# Interface mutations in a nanobody directed at a clostridial FeS cluster biogenesis protein

A tryptophan projecting from a helix was the most distinctive residue of the site on the target, an FeS cluster biogenesis domain-containing protein from Clostridia. The binder was a 119-residue nanobody. All structures and binding outcomes here are predictions, unsupported by experimental measurement.

Target sequence: MLDWIETRPIVKALLENERNSNSGKYNGERCFLTAYQIAILVDKENPEVRGKLPIGGKGVGPDSFSRQIAWHLSQEIDGEYFEGKLEIGFFSQSGLEDFTFDGGHQPSLNEFSMFRLREI

Starting nanobody: QVQLVESGGGLVQAGGTLKLSCAASGSIEGIYIMAWYRQAPGKQRELVASIFSDDDTMYADSVKGRFTISKDNAENTLYLRMNSLKPEDTAVYYCKALRVLGGRQGVYWGQGTQVTVSS

The two are predicted to dock like this:
């Protein structure tokens, strides 16, 4: 099981800083990130947080890092840590033959759930 | 807008079995995930198990292999079958739903049902 208390502040900082553009004083809107993207980005700078969990994707079992992030974030929608600003959406799997996630273990919709931390 | 009512709690001896139910009513279209949480006296509420709209499931490590989450879409009812119960499973069990529809998201909680496991 992922240490969510340790991981949660790292995910929050990622969601606060991922924007459509970072152009000096005129930054764009905060982006939605899929749970899979969050897993990759957290792991890049904090590999110890993932530990021995597989990151996710095709052929990976149900206890992947990305799947656990999706699970925890979906449960934080009403939590105080994100101050009610955590938004969830769904990235369609249709037409994604060249996407990083494809066949193998039946991926859950939660790896294609996407999250944003709105500013207001 | 979504009402959740838990039932099936009670007193059971260690090693025993209980089946909890959570009946959902109201504006139930768009429920994406349902979950069971529990809260023991003096402890924080903790996630026990979740089931997604595609029937994918996740379990806390402390209950894997002993508890089974399921749902009946025709009856709009969530279940938690609890086997091999231990005194540490003693808690109030809560049902939770996350609804996502029409660009809105809402979280709904039941009032809880007490489970007591005696040694």
């Amino acid at each position: 099981m992922l240490d969510w208390i340790e991981t949660r502040p790292i995910v929050k900082a990622l969601l606060e800083n991922e924007r459509n553009s970072n152009s000096g004083k005129y930054n764009g809107e905060r982006c939605f990130l899929t749970a899979y993207q969050i897993a990759i980005l957290v792991d890049k700078e904090n590999p110890e947080v993932r530990g021995k969990l597989p990151i996710g994707g095709k052929g990976v079992g149900p206890d992947s890092f990305s799947r656990q992030i999706a699970w925890h974030l979906s449960q934080e929608i009403d939590g105080e840590y994100f101050e009610g600003k955590l938004e969830i959406g769904f990235f369609s799997q249709s037409g994604l033959e060249d996407f990083t996630f494809d066949g193998g273990h039946q991926p859950s919709l939660n790896e294609f759930s996407m999250f944003r931390l709105r500013e207001i | 807008q979504v009402q959740l009512v838990e039932s099936g709690g009670g007193l059971v001896q260690a090693g025993g079995t209980l089946k909890l139910s959570c009946a959902a009513s109201g504006s139930i279209e768009g429920i994406y995930i349902m979950a069971w949480y529990r809260q023991a006296p003096g402890k924080q509420r903790e996630l026990v198990a979740s089931i997604f709209s595609d029937d994918d499931t996740m379990y806390a490590d402390s209950v894997k292999g002993r508890f089974t989450i399921s749902k009946d879409n025709a009856e709009n009812t969530l279940y938690l079958r609890m086997n091999s119960l231990k005194p540490e499973d003693t808690a109030v069990y809560y049902c939770k739903a996350l609804r996502v529809l029409g660009g809105r998201q809402g979280v709904y909680w039941g009032q809880g049902t007490q489970v007591t496991v005696s040694s």

Numbering is sequential along each chain and follows no antibody scheme. In the starting model, binder Leu47, Ser50, Phe52 and Met58 surrounded that tryptophan, Trp71. Target Gln75 formed hydrogen bonds with binder Tyr37 and Lys96, while CDR3 covered target Ile77, Ile88 and Phe90. Each design was made from, and compared with, the best so far, termed the incumbent. All mutations were in the binder.

## Phenylalanine 52 to leucine and valine 100 to isoleucine

The binder bearing these two mutations was predicted to hold the target less well than the incumbent. In CDR2, Phe52 had packed against target Trp71 and Asn110, whereas Leu52 made no lasting contact. In CDR3, Ile100 met target Ile88 and Phe90 just as valine had. Loss of the aromatic ring seemed the likelier cause, although the mutations were not separated. Neither was kept.

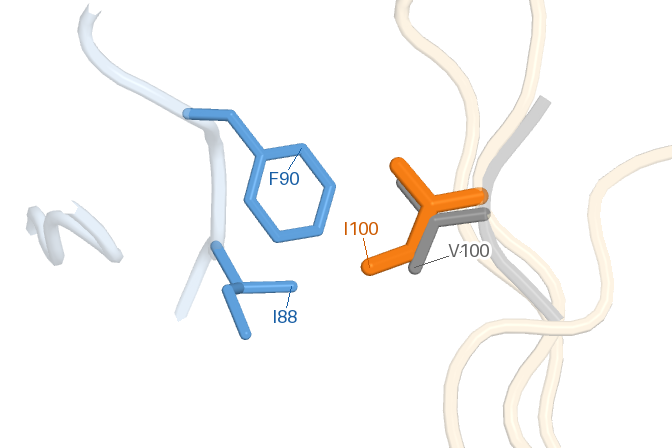
Valine 100 to isoleucine, with the old side chain in gray, the new one in orange, and target Ile88 and Phe90 in blue. In every panel, a dashed line is a polar contact in that particular model; the text follows the consensus of the predictions, so the two can differ.

## Serine 53 to aspartate and arginine 104 to glutamate

Next to the incumbent, this design was modelled to bind about equally well. Neither position 53 in CDR2 nor position 104 in CDR3 engaged the target steadily, before or after, which probably explained why the added negative charge was tolerated. The starting design remained the incumbent.

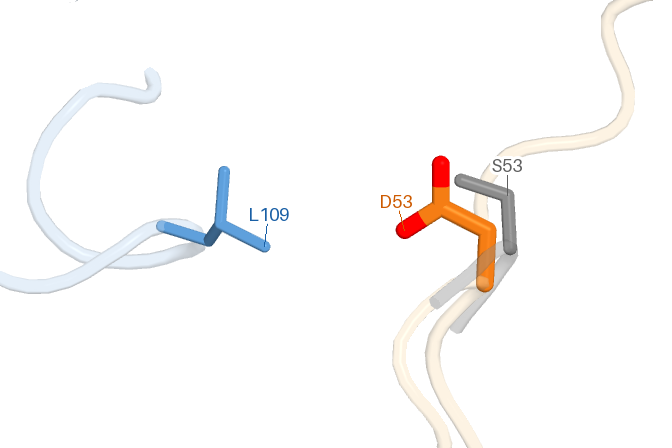
Serine 53 to aspartate, shown with target Leu109.

## Tyrosine 59 to glutamate and valine 100 to phenylalanine

This pair gave a poorer predicted binder and was discarded. Tyr59 in CDR2 had grazed target Met1 and Trp71, and glutamate lost even that contact. Phe100 reached target Gly89 as well as Ile88 and Phe90. Either removal of the tyrosine or extra bulk at position 100 could have been responsible; the contacts did not settle it.

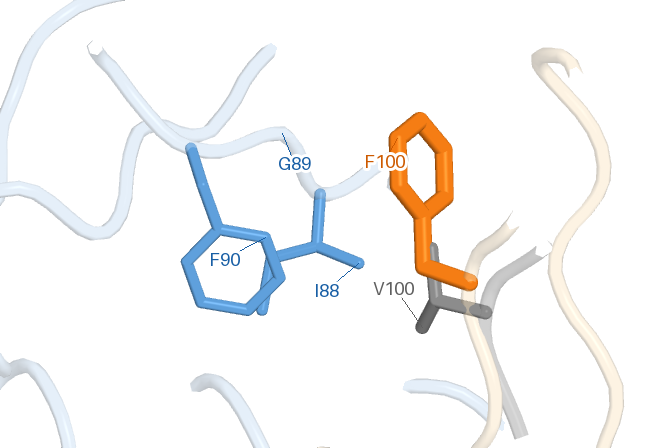
Valine 100 to phenylalanine, with target Ile88, Gly89 and Phe90.

## Aspartate 54 to asparagine and leucine 98 to asparagine

After these mutations, the nanobody was expected to bind far more loosely, and the incumbent stood. Asp54 in CDR2 had rested against target Leu109, and Leu98 in CDR3 against target Ile77. The new design could not be placed reliably, so its contacts were unknown. A polar amide plausibly made a poor partner for Ile77, but a contribution from position 54 could not be excluded.

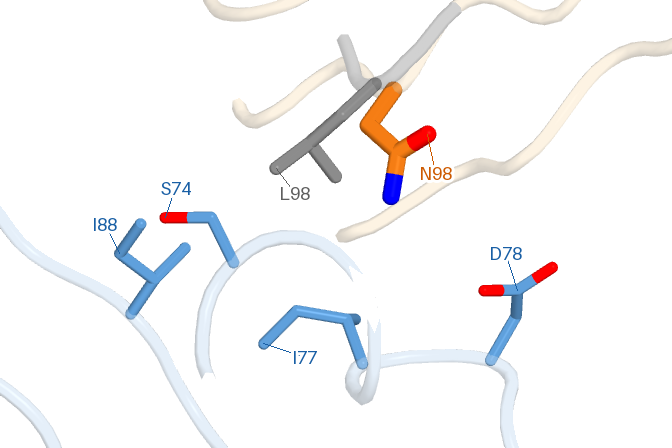
Leucine 98 to asparagine, with target Ser74, Ile77, Asp78 and Ile88.

## Methionine 58 to leucine and valine 107 to arginine

There was reason to expect much weaker binding from this pair, which was dropped. Met58 in CDR2 had lain against target Gln68 and Trp71, and Val107 in CDR3 against target Ile77 and Asp78. No dependable complex emerged afterwards. Arginine might have been too large beside Ile77 despite the nearby acid, or branched leucine might have lacked methionine's flexible reach.

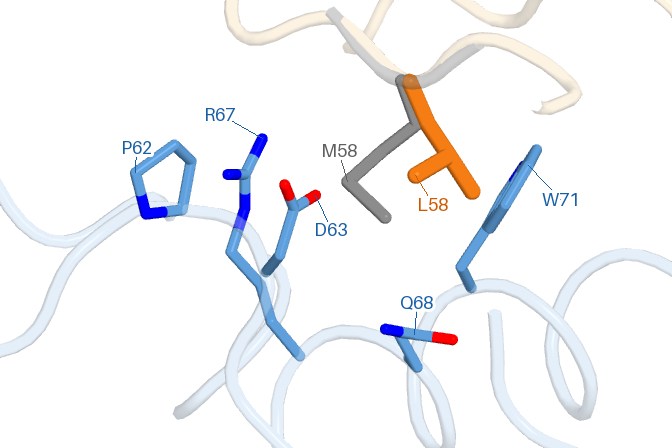
Methionine 58 to leucine, superimposed on the earlier design's pose, with target Pro62, Asp63, Arg67, Gln68 and Trp71.

## Methionine 58 to tryptophan and glutamine 105 to isoleucine

The nanobody carrying both was predicted to bind far worse than the incumbent, which was retained. Gln105 in CDR3 had packed against target Ile77 and Ile88 and hydrogen-bonded to the backbone of Leu86 and Ile88. The new binding mode was uncertain. An isoleucine side chain cannot form such bonds, and tryptophan may also have crowded the space beside target Trp71.

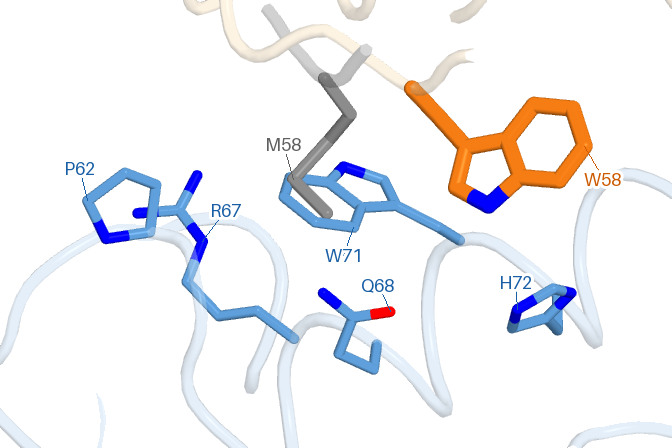
Methionine 58 to tryptophan, with target Pro62, Arg67, Gln68, Trp71 and His72.

## Lysine 96 to glutamine and glutamine 105 to valine

Compared with the incumbent, this design had much poorer computed binding and was set aside. Lys96 in CDR3 had formed a salt bridge with target Asp78 and hydrogen bonds to both the side chain and backbone of Gln75. No trustworthy arrangement was found for the mutant. Removing the charge at 96 and the amide at 105 presumably undermined polar anchoring to both helix and strand.

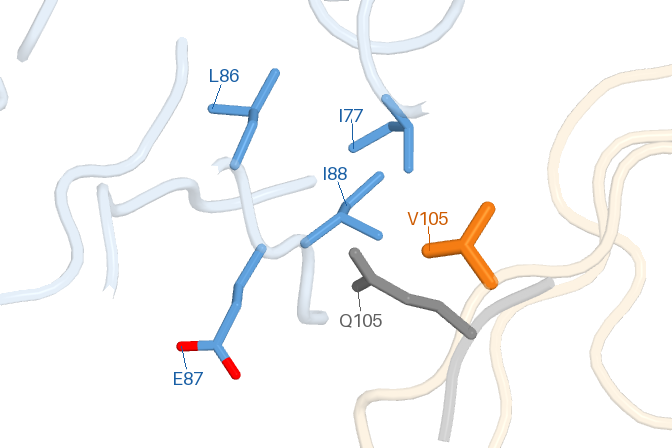
Glutamine 105 to valine, with target Ile77, Leu86, Glu87 and Ile88.

## Phenylalanine 52 to tyrosine and arginine 104 to lysine

These mutations yielded a better predicted binder, which became the incumbent. Phe52 had contacted target Trp71 and Asn110; Tyr52 no longer packed against the tryptophan, but stayed on Asn110 and added a hydrogen bond to it. Binder Met58 also gained contact with target Pro62. Position 104 remained disengaged, so the tyrosine hydroxyl was a plausible, though not isolated, source of the gain.

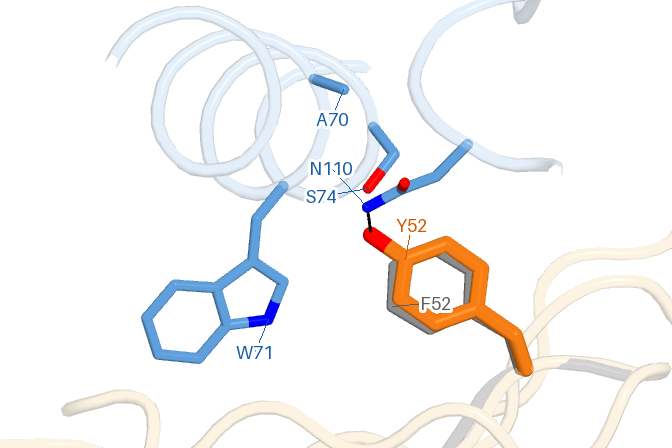
Phenylalanine 52 to tyrosine, with target Ala70, Trp71, Ser74 and Asn110.

## Tyrosine 52 to alanine

After this mutation, the binder was expected to attach more loosely. Alanine lost the packing and hydrogen bond with target Asn110 and only brushed Trp71, while binder Met58 lost target Pro62. This single change suggested that position 52 needed a side chain able to reach Asn110. Tyrosine was kept.

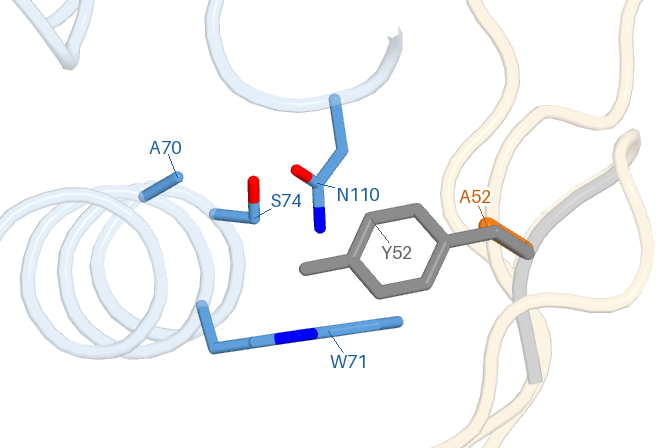
Tyrosine 52 to alanine, with target Ala70, Trp71, Ser74 and Asn110.

## Isoleucine 33 to leucine and threonine 57 to alanine

There was reason to expect stronger binding from this pair, and both were carried forward. Position 33 in CDR1 only skimmed target Ser74 and Gln75 with either side chain. In CDR2, alanine gave up the faint contact that Thr57 had by then with target Pro62 and Arg67. Elsewhere, binder Asp56 gained packing against target Leu109, and binder Asp61 came near the like-charged target Asp63. These shifts did not clearly explain the improvement.

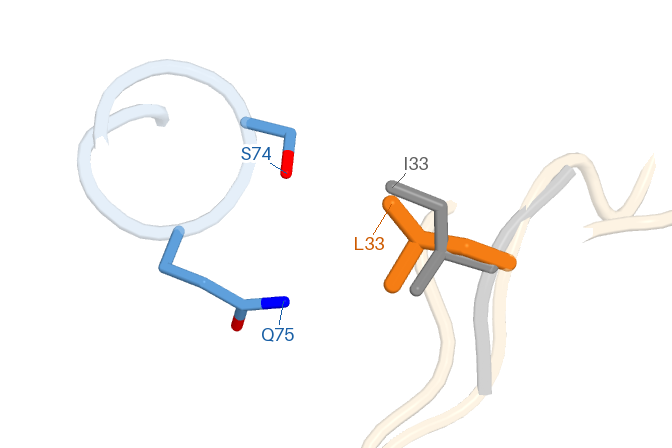
Isoleucine 33 to leucine, with target Ser74 and Gln75.

## Leucine 98 to tryptophan and glutamine 105 to leucine

The design bearing these mutations was predicted to hold the target far less well than the incumbent and was not kept. Both original residues had contacted target Ile77, and Gln105 had bonded to the backbone of target Leu86 and Ile88. The mutant had no reliable placement. Loss of the amide was again a candidate cause, as was the large indole at position 98.

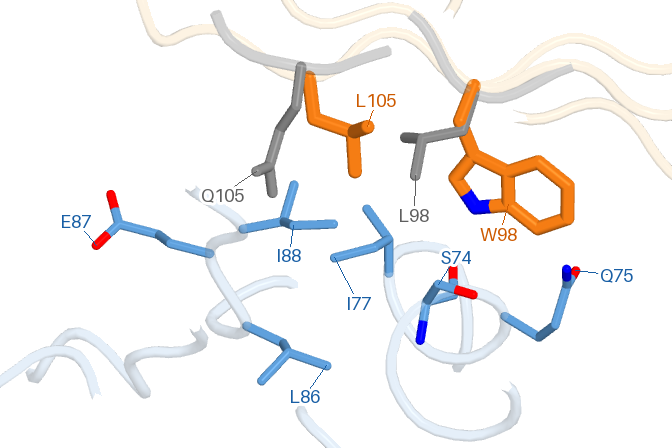
Glutamine 105 to leucine and leucine 98 to tryptophan, superimposed on the earlier design's pose, with target Ser74, Gln75, Ile77, Leu86, Glu87 and Ile88.

## Alanine 35 to serine

Next to the incumbent, the Ser35 design was modelled to bind better, and it took over. Alanine at this CDR1 position had scarcely reached target Gln75, whereas serine hydrogen-bonded to it. The hydroxyl apparently extended the polar network around that glutamine while adding little bulk.

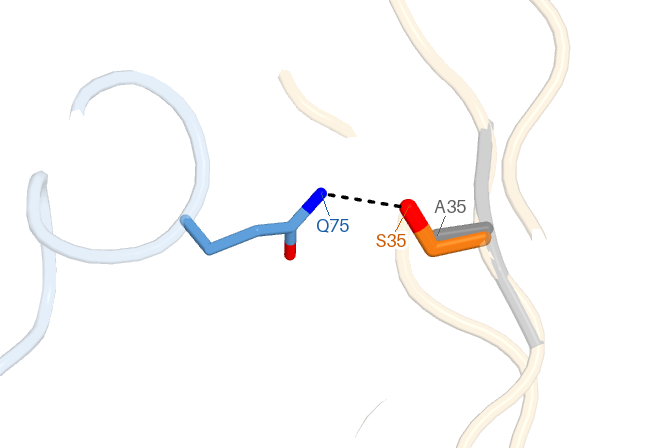
Alanine 35 to serine, with target Gln75.

## Serine 50 to alanine and aspartate 56 to asparagine

This CDR2 pair produced a far worse predicted binder and was rejected. Ser50 had hydrogen-bonded to target Trp71 and Gln75, and Asp56 had formed a salt bridge with target Arg67. The replacements made only glancing contacts, and binder Met58 traded target Arg67 for Gln68. The lost polar interactions probably accounted for the decline, in unknown proportions.

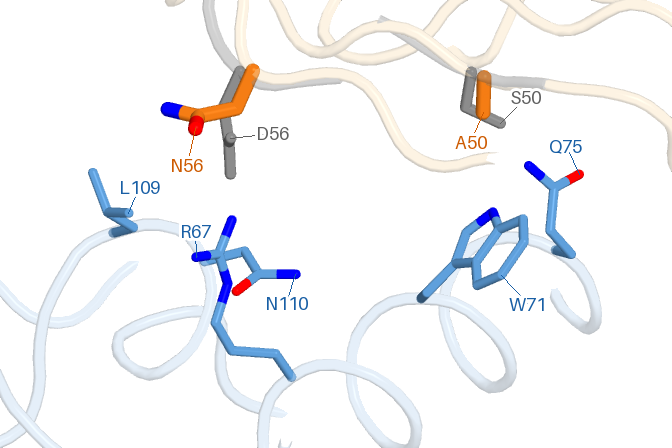
Serine 50 to alanine and aspartate 56 to asparagine, with target Arg67, Trp71, Gln75, Leu109 and Asn110.

## Leucine 98 to phenylalanine

After this mutation, binding was expected to be looser, so leucine stayed. Leu98 had packed against target Ile77, and phenylalanine reached Ser74 and Ile88 as well. The broader contact did not explain the loss, although a rigid ring may have fitted less comfortably than an aliphatic side chain.

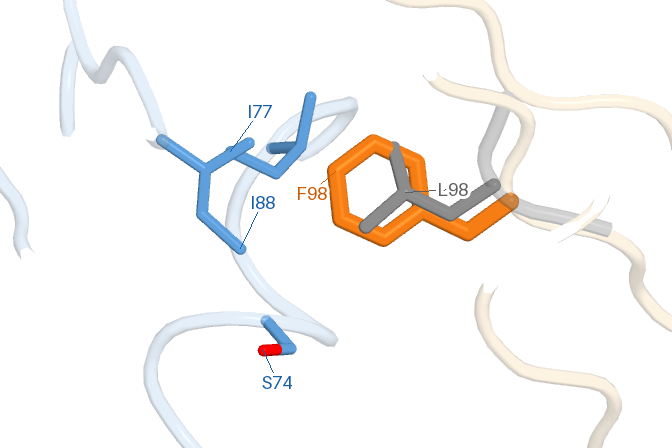
Leucine 98 to phenylalanine, with target Ser74, Ile77 and Ile88.

## Serine 50 to threonine

There was reason to expect neither appreciably stronger nor weaker binding with Thr50. Like serine, it hydrogen-bonded to target Trp71 and Gln75 and packed against the tryptophan. The shared hydroxyl seemed sufficient, with room for the extra methyl group. The incumbent kept serine.

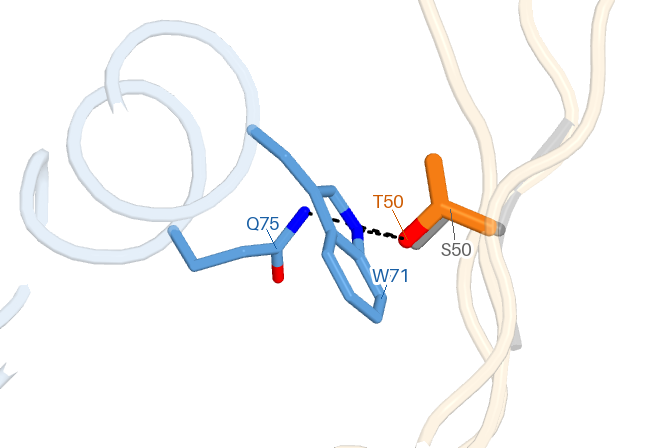
Serine 50 to threonine, with target Trp71 and Gln75.

## Valine 100 to threonine

The binder bearing Thr100 was predicted to hold the target about as well as the incumbent. Threonine retained packing against target Phe90 but not Ile88, suggesting that this position tolerated some polarity in a side chain of similar shape. The mutation was not adopted.

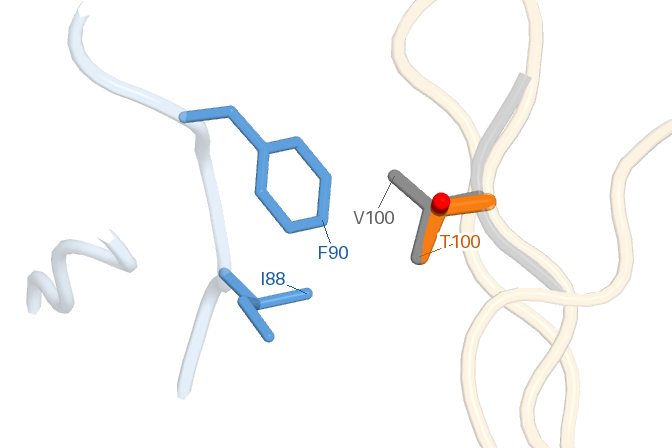
Valine 100 to threonine, with target Ile88 and Phe90.

## Serine 50 to aspartate

Relative to the incumbent, the Asp50 design was computed to bind far worse, and it was discarded. Aspartate preserved hydrogen bonds to target Trp71 and Gln75 but lost packing against the tryptophan, and binder Met58 lost target Arg67. Because threonine was tolerated, the penalty plausibly came from burying a charge against neutral partners.

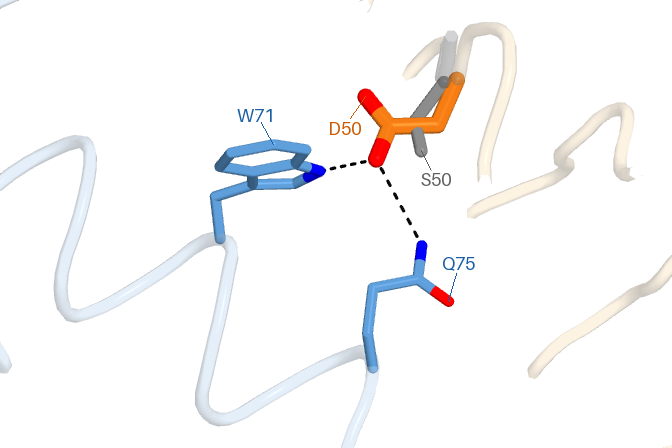
Serine 50 to aspartate, with target Trp71 and Gln75.

## The resulting nanobody and the preferences of the site

The best design combined isoleucine 33 to leucine, alanine 35 to serine, phenylalanine 52 to tyrosine, threonine 57 to alanine and arginine 104 to lysine. It was predicted to bind far better than the starting nanobody, and its interface was modelled with confidence.

Final nanobody: QVQLVESGGGLVQAGGTLKLSCAASGSIEGIYLMSWYRQAPGKQRELVASIYSDDDAMYADSVKGRFTISKDNAENTLYLRMNSLKPEDTAVYYCKALRVLGGKQGVYWGQGTQVTVSS

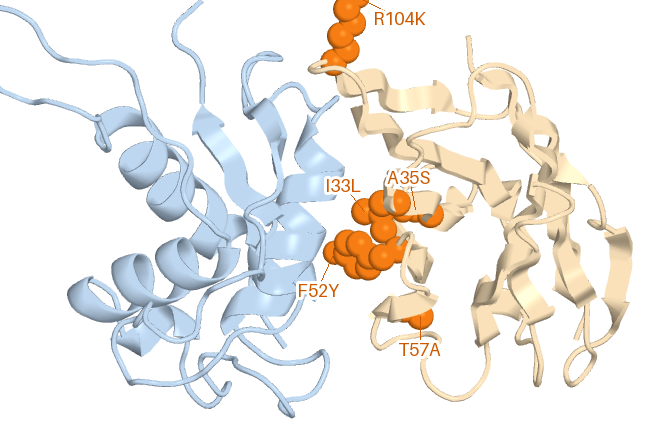
The whole final complex, with the target in pale blue, the binder in pale orange, and side chains that differ from the start as orange spheres.

Around target Trp71 and Gln75, the predictions favored small, neutral hydroxyl groups: serine at binder position 35 and serine or threonine at 50, alongside framework Tyr37 and Leu47. They favored an aromatic residue at 52 facing target Asn110, with tyrosine in the best design, although only its packing, and not its hydrogen bond, persisted in the final model. Over target Ile77, Ile88 and Phe90, moderate size was preferred, with leucine at binder position 98 and valine or threonine at 100.

The predictions also favored retaining binder Asp56 and Lys96 opposite target Arg67 and Asp78, the Gln105 amide against the target's strand backbone, and nonpolar Met58 and Val107, though these were varied only in paired mutations. They disfavored a carboxylate at 50, truncation at 52, aromatic bulk at 98, and every design with a hydrophobic residue at 105. Additional contact alone did not ensure better predicted binding.